The target is a DksA/TraR C4-type zinc finger domain-containing protein from Bacteroidota. The site is largely helical, combining exposed hydrophobic side chains with several charged ones.

Target sequence: MDNQEVIDKIRAEIEKTEAQIIHYRELTKPISPENAIGRVSRMDAINNKSINESALRQAEQKFKSLKKVFEKAGSEDFGICVRCKKPIPVGRLMIRPESLLCVNCAQ

The starting design is a 67-residue minibinder with two helices joined by a loop: GRLTREEVFKQASEALDDMIRIIMGEARPLAARGASKEAIRRLIRERIKEYMSSFLSFFLRRLRRLQ

The two are predicted to dock like this:
Amino acid sequence: MDNQEVIDKIRAEIEKTEAQIIHYRELTKPISPENAIGRVSRMDAINNKSINESALRQAEQKFKSLKKVFEKAGSEDFGICVRCKKPIPVGRLMIRPESLLCVNCAQ
Amino acid sequence: GRLTREEVFKQASEALDDMIRIIMGEARPLAARGASKEAIRRLIRERIKEYMSSFLSFFLRRLRRLQ
């Protein structure tokens, strides 16, 4: 129904996600073992890097999905699960506009 | 189409359940890999902040449009 609102959100999310990818790439550069032990808990440094690496992978996948959904903008396929072809719930689209699957198929 | 009040609340409830499921799906693998409690809480807080704004704007707008 309100496809333009979702399309506008997708456009904004693409820009935001590009910035997030740049940010997380910077945060995932190698950590010096000597400096990590001497200044910051090594476990804290490893934990932060692991989380940022996971965030980078998620951002990259989100970007790919956003582009796929954006390619469908304005078509009859927009908002339709690519697996089962049923409508994706509007609440799911507003929370994660990059969604290509409905709740059931996403499990 | 136009939704009844009950349908809007049902959609909102389902969206909140989906939001929780999404956030836990992001947090569980990090916890399994040994991420600290503070790092997990920060992730969850960040996601709630991000998703709640869109959720409230959308569903409050729908509630205002009810007959």

Nothing here is measured in a lab: the structures are predicted, and each effect is judged from the modelled interface. Each variant is built on and compared with the incumbent, the best design so far.

At the start, binder M19, F58 and F59 lie against the target's V90–I95 stretch, while binder L30, A35 and A39 gather around target I51.

## Variant 1

E26Q in helix 1 and E50Y in helix 2 together score level with the starting design. Binder position 26 only grazes target Q58 either way. E50 forms salt bridges with target K16 and K62 but sits near the like-charged E13; tyrosine instead hydrogen-bonds to E13 and K62 and rests against K16. The exchange looks even, and neither swap is kept.

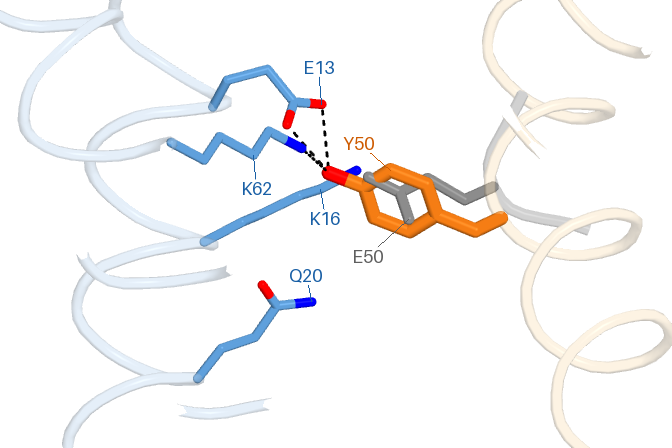
E50Y with target E13, K16, Q20 and K62, showing the old side chain in gray, the new in orange and target residues in blue. Only one of the repeated predictions is pictured each time, with dashes for its possible hydrogen bonds; some don't hold up in repeat predictions, and the text doesn't count them.

## Variant 2

A39E, in helix 2, leaves predicted binding about the same. The alanine's contact with target I51 goes, and glutamate finds no steady partner. Elsewhere, binder E26 gains a salt bridge to target R96, and binder R33 no longer crowds target R57. These shifts may cancel. The incumbent stays.

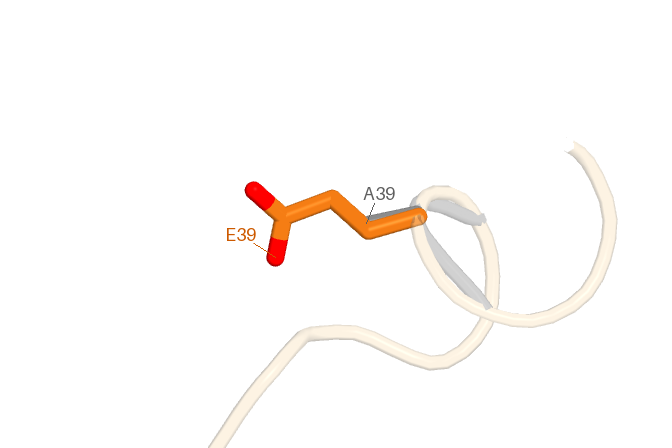
A39E, with the old binder laid onto the new pose and no target residue near enough to draw.

## Variant 3

D18A, in helix 1, gives a better predicted binder and becomes the incumbent. Alanine gives up the salt bridge to target R92 but still touches that residue and adds target I95. Binder Q11 now meets target V90, and binder E14 reaches target P89 and the G91 backbone, although binder E50 loses target K62. A small nonpolar side chain probably lets the helix settle closer.

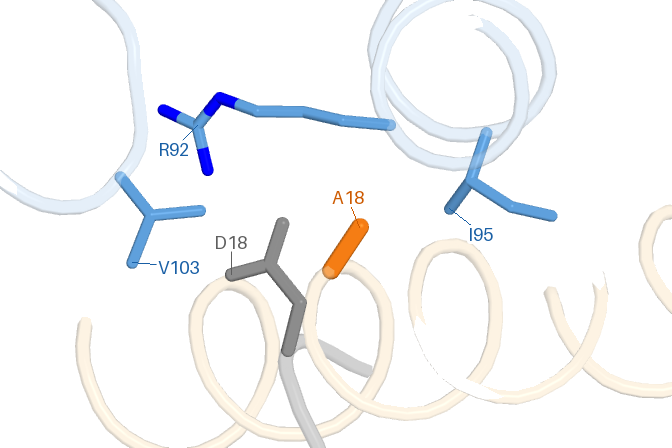
D18A with target R92, I95 and V103.

## Variant 4

A15L and A18G in helix 1, with E50K and F55I in helix 2, score far below the incumbent and are dropped. No reliable binding pose emerges. In the incumbent, A15 fits against target G91 and I95, A18 against R92 and I95, and E50 pairs with K16, while F55 only brushes I95. Leucine may crowd the fit, glycine may loosen the helix and lysine may repel K16, but the causes cannot be separated.

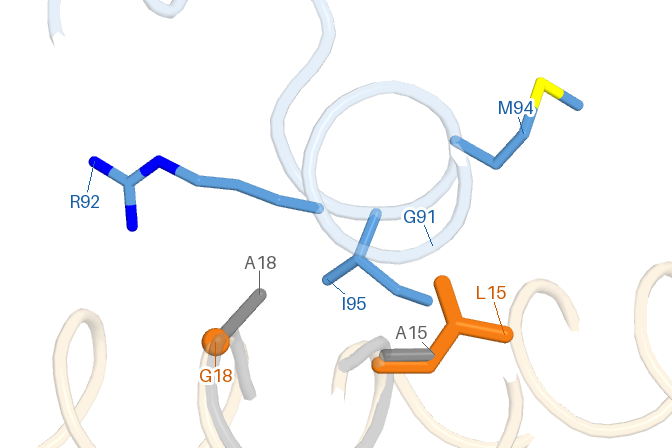
A15L and A18G laid onto the earlier design's pose, with target G91, R92, M94 and I95.

## Variant 5

E14D and R33A, both in helix 1, outperform the incumbent in silico and are carried forward. The shorter D14 still lies against target P89 and G91 but loses the hydrogen bond to the G91 backbone. Position 33 has no steady partner before or after. The contacts do not explain the gain, and neither swap can claim it alone.

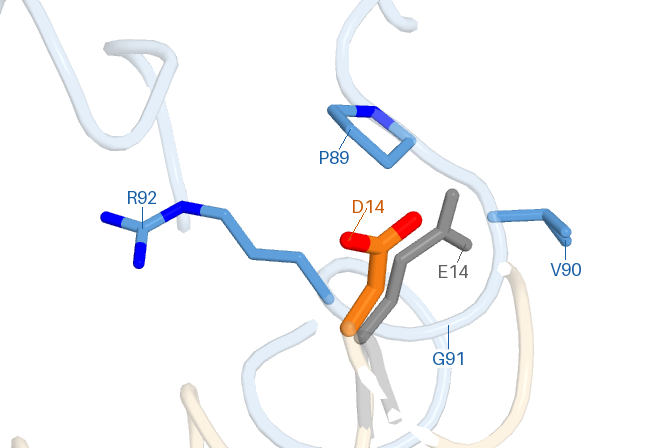
E14D with target P89, V90, G91 and R92.

## Variant 6

Q11N in helix 1 and R47N in helix 2 are expected to reduce affinity sharply. Q11 rests on target V90, whereas the shorter asparagine only skims V90 and G91. Position 47 loses its faint contact with target Y24 and A55, and binder E50 ends up near the like-charged target E13. Lost reach or asparagine's weak helix preference may contribute. Both swaps are discarded.

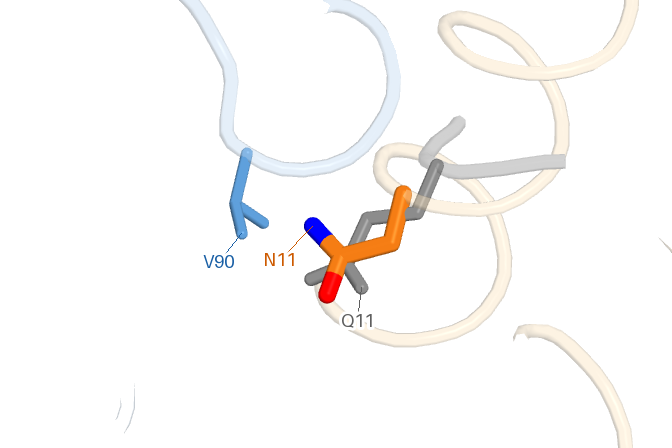
Q11N with target V90.

## Variant 7

Q11L and E26Q in helix 1, plus Y51E and R62H in helix 2, make a much poorer predicted binder, and the incumbent stands. The model cannot place this variant with confidence. Previously, Q11 met target V90, E26 met Q58, Y51 grazed K62 and I95, and R62 formed a salt bridge with E5. Histidine, short and mostly neutral, is unlikely to preserve that bridge, though any of the swaps could contribute.

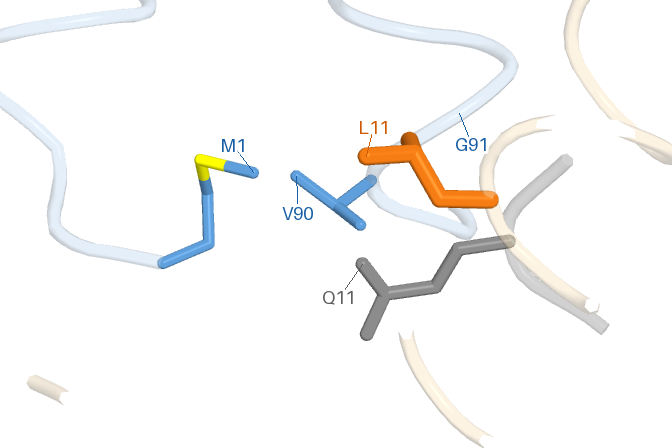
Q11L with target M1, V90 and G91.

## Variant 8

D14S and R21T in helix 1, with R47L and S54F in helix 2, underperform heavily in silico and are set aside. The pose is too uncertain to read. In the incumbent, D14 touches target P89 and G91, R21 touches V103, R47 brushes Y24 and A55, and S54 hydrogen-bonds to K9. Phenylalanine cannot make that bond and adds bulk, one possible cause among several.

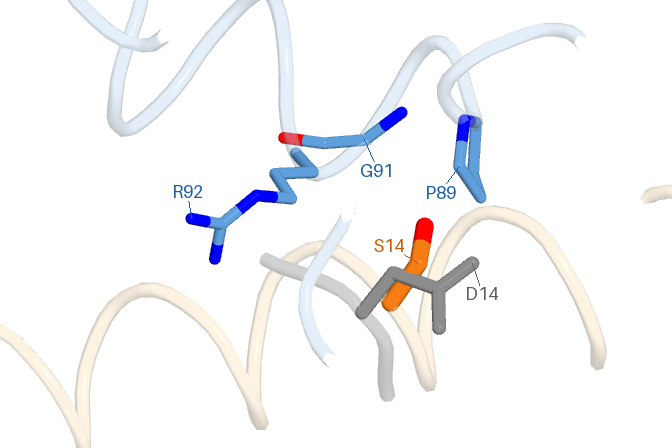
D14S with target P89, G91 and R92.

## Variant 9

I22T, in helix 1, is expected to enhance affinity and gives the new incumbent. Isoleucine simply leans on target R96; threonine keeps that contact and adds a hydrogen bond, which plausibly explains the gain. The wider interface shifts too: binder E26 gains a backbone hydrogen bond with target Q58, A35 replaces A39 against target I51, and binder D14 and M19 slip off target G91 and I95, respectively.

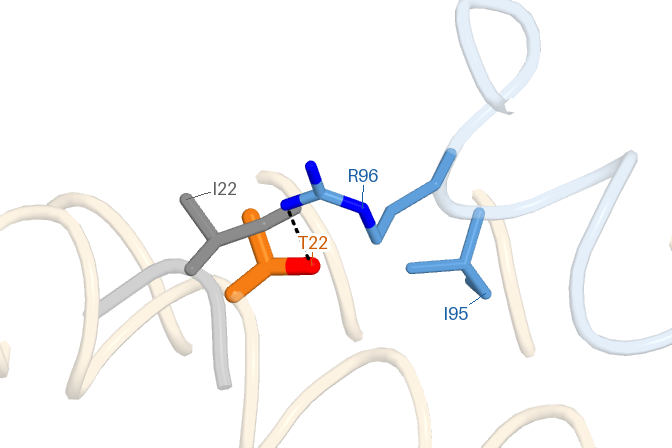
I22T with target I95 and R96.

## Variant 10

D14R, A18G and E26R in helix 1, together with Y51W in helix 2, score far below the incumbent. No trustworthy pose remains to show what becomes of D14 on target P89, A18 on R92 and I95, the E26 backbone bond with Q58, or Y51 on I95. New arginines may be unwelcome near target R92 and R96. A18G again accompanies a large drop, but is never tested alone. None is kept.

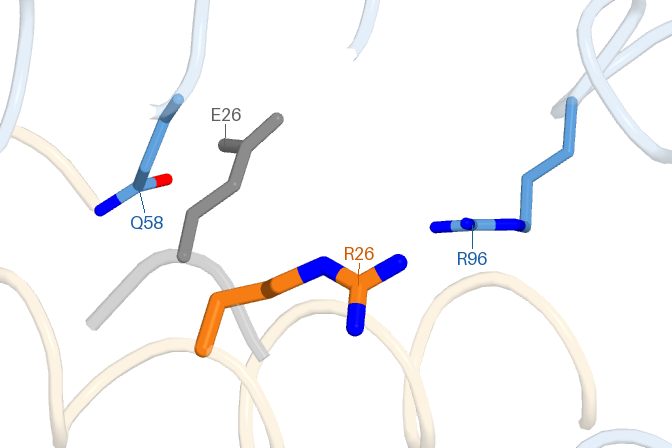
E26R laid onto the earlier design's pose, with target Q58 and R96.

## Variant 11

A39K, in helix 2, makes no clear difference to predicted binding. Alanine has no steady partner in the incumbent, while lysine reaches target I51. With glutamate also tolerated earlier, this position seems peripheral. A39 stays.

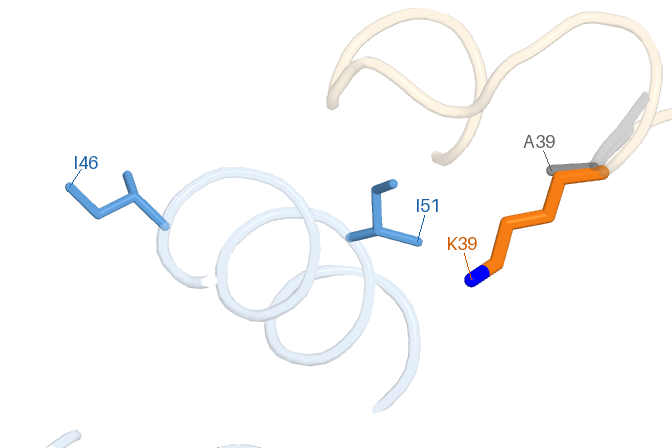
A39K with target I46 and I51.

## Variant 12

I44T, in helix 2, scores on a par with the incumbent and is not adopted. Neither side chain holds a steady target contact. Binder L30 leaves target S54 and binder Y51 leaves target I95, suggesting that those contacts are dispensable here.

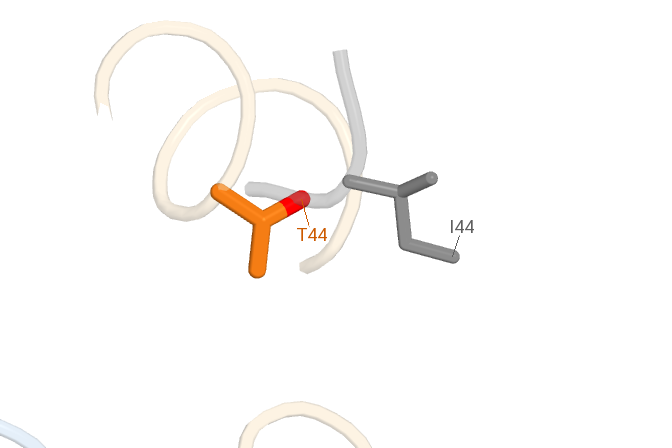
I44T, with the old binder laid onto the new pose and no target residue within drawing range.

## Variant 13

R21E, in helix 1, leaves expected affinity essentially unchanged. Arginine lies against target V103; glutamate instead forms salt bridges with target R92 and R96. The charges match well, but binder T22 no longer nestles against R96, which may offset the benefit. The incumbent holds.

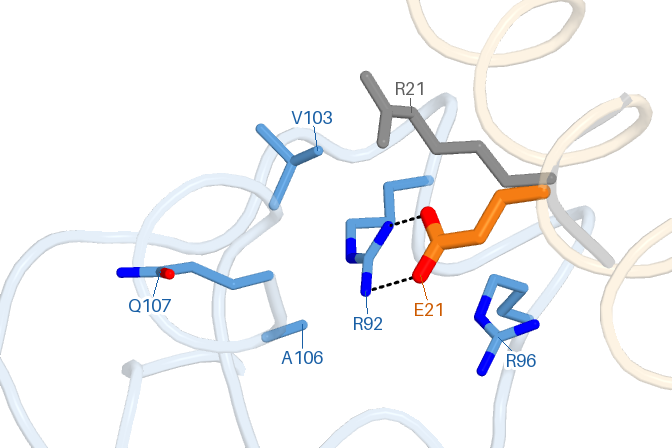
R21E with target R92, R96, V103, A106 and Q107.

## Variant 14

M19I, R21E and P29A in helix 1, with Y51L in helix 2, yield a better predicted binder, and all are carried forward. I19 sits against target I95, which methionine only grazed, while L51 eases away from it. E21 again pairs with target R92 and R96. Position 29 still only brushes target S54 and Q58, though replacing proline may steady the helix. Since R21E alone made no difference, the gain probably involves the other swaps, individually or in combination with it.

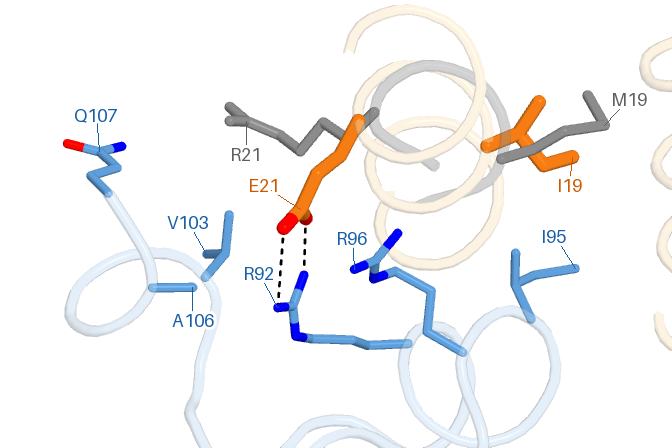
R21E and M19I with target R92, I95, R96, V103, A106 and Q107.

## Variant 15

F55W, in helix 2, scores about even with the incumbent. Both rings make only glancing contact with target I95, so the extra bulk apparently finds nothing to fill. F55 is retained.

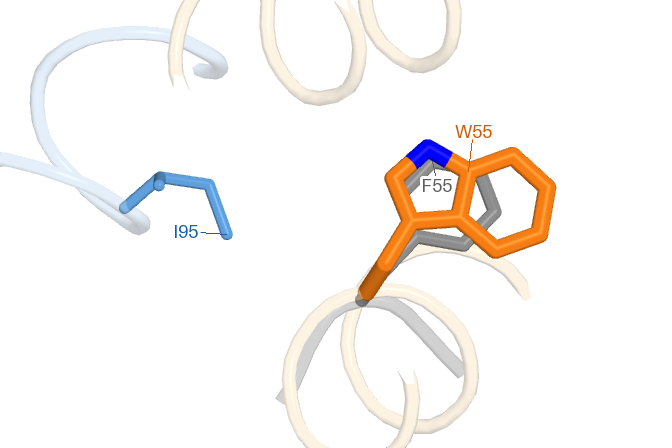
F55W with target I95.

## Variant 16

E21H and A33E in helix 1, A35E in the loop and L51Y in helix 2 underperform in silico and are not kept. H21 touches target V103 in place of the salt bridges to R92 and R96. E33 trades contacts with target S50 and I51 for a hydrogen bond to S54 and a salt bridge to R57. E35 keeps target I51 and adds hydrogen bonds to S50 and S54, and Y51 returns to target I95. Elsewhere, binder E50 loses its bridge to target K16. The new polar contacts may not repay the lost ones, but no single swap can be blamed.

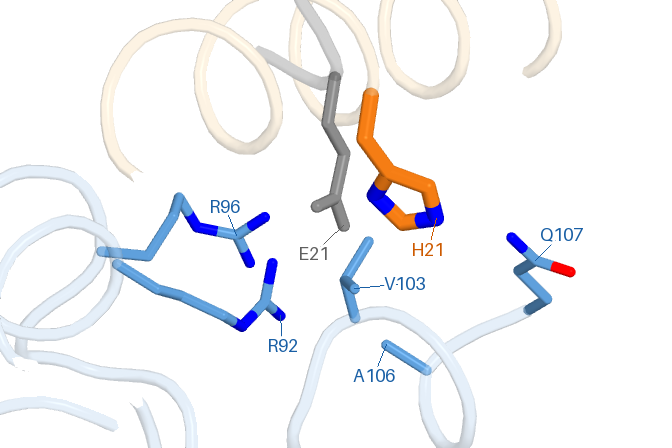
E21H with target R92, R96, V103, A106 and Q107.

## Variant 17

F58M, in helix 2, is neutral for predicted affinity. Phenylalanine covers target G91 and M94, while methionine keeps only M94. A flexible hydrophobic side chain seems sufficient here. F58 stays.

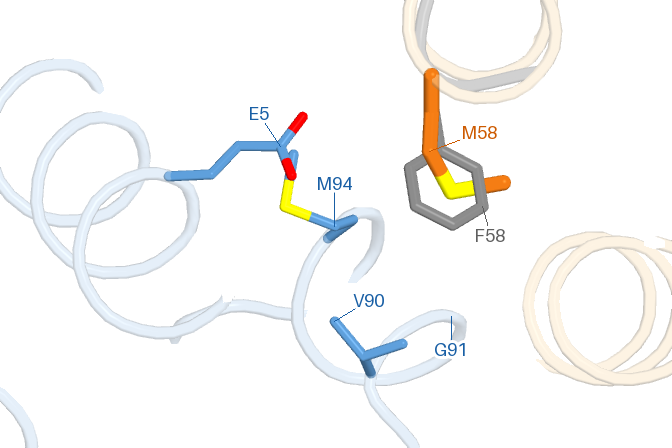
F58M with target E5, V90, G91 and M94.

## What the predictions favor

The best design is variant 14, a far better predicted binder than the start, with a confidently modelled interface. It carries E14D, D18A, M19I, R21E, I22T, P29A, R33A and Y51L.

Final sequence: GRLTREEVFKQASDALDAIIETIMGEARALAAAGASKEAIRRLIRERIKELMSSFLSFFLRRLRRLQ

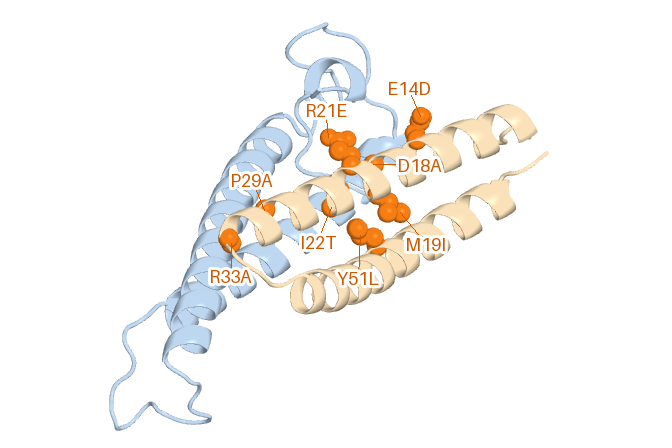
The final complex, with the target pale blue, the binder pale orange and side chains that differ from the start as orange spheres.

The predictions favor a close, mostly nonpolar fit to the target's P89–I95 stretch. Binder A15 and A18 provide small side chains, I19 and F58 provide hydrophobic ones against target I95 and M94, and Q11 and D14 cover target V90 and P89. Beside this patch, target R96 suits a hydrogen-bonding threonine at binder position 22. These preferences are best supported at 18 and 22, where single swaps improve predicted binding. Binder E21 complements target R92 and R96, though it brings no gain alone.

Around this core, binder R61, R62 and R65 face target D2 and E5, binder S54 and E50 meet target K9 and K16, and binder A33 and A35 rest on target I51. Binder positions 39, 44 and 55 tolerate the swaps tried.

The predictions argue against returning aspartate to binder position 18. Evidence from combined swaps, which is less certain, also counsels against glycine at 18, bulk at 15 or 54, asparagine at 11 and 47, and removing the charges that complement the target. Extra salt bridges alone do not ensure a better predicted binder.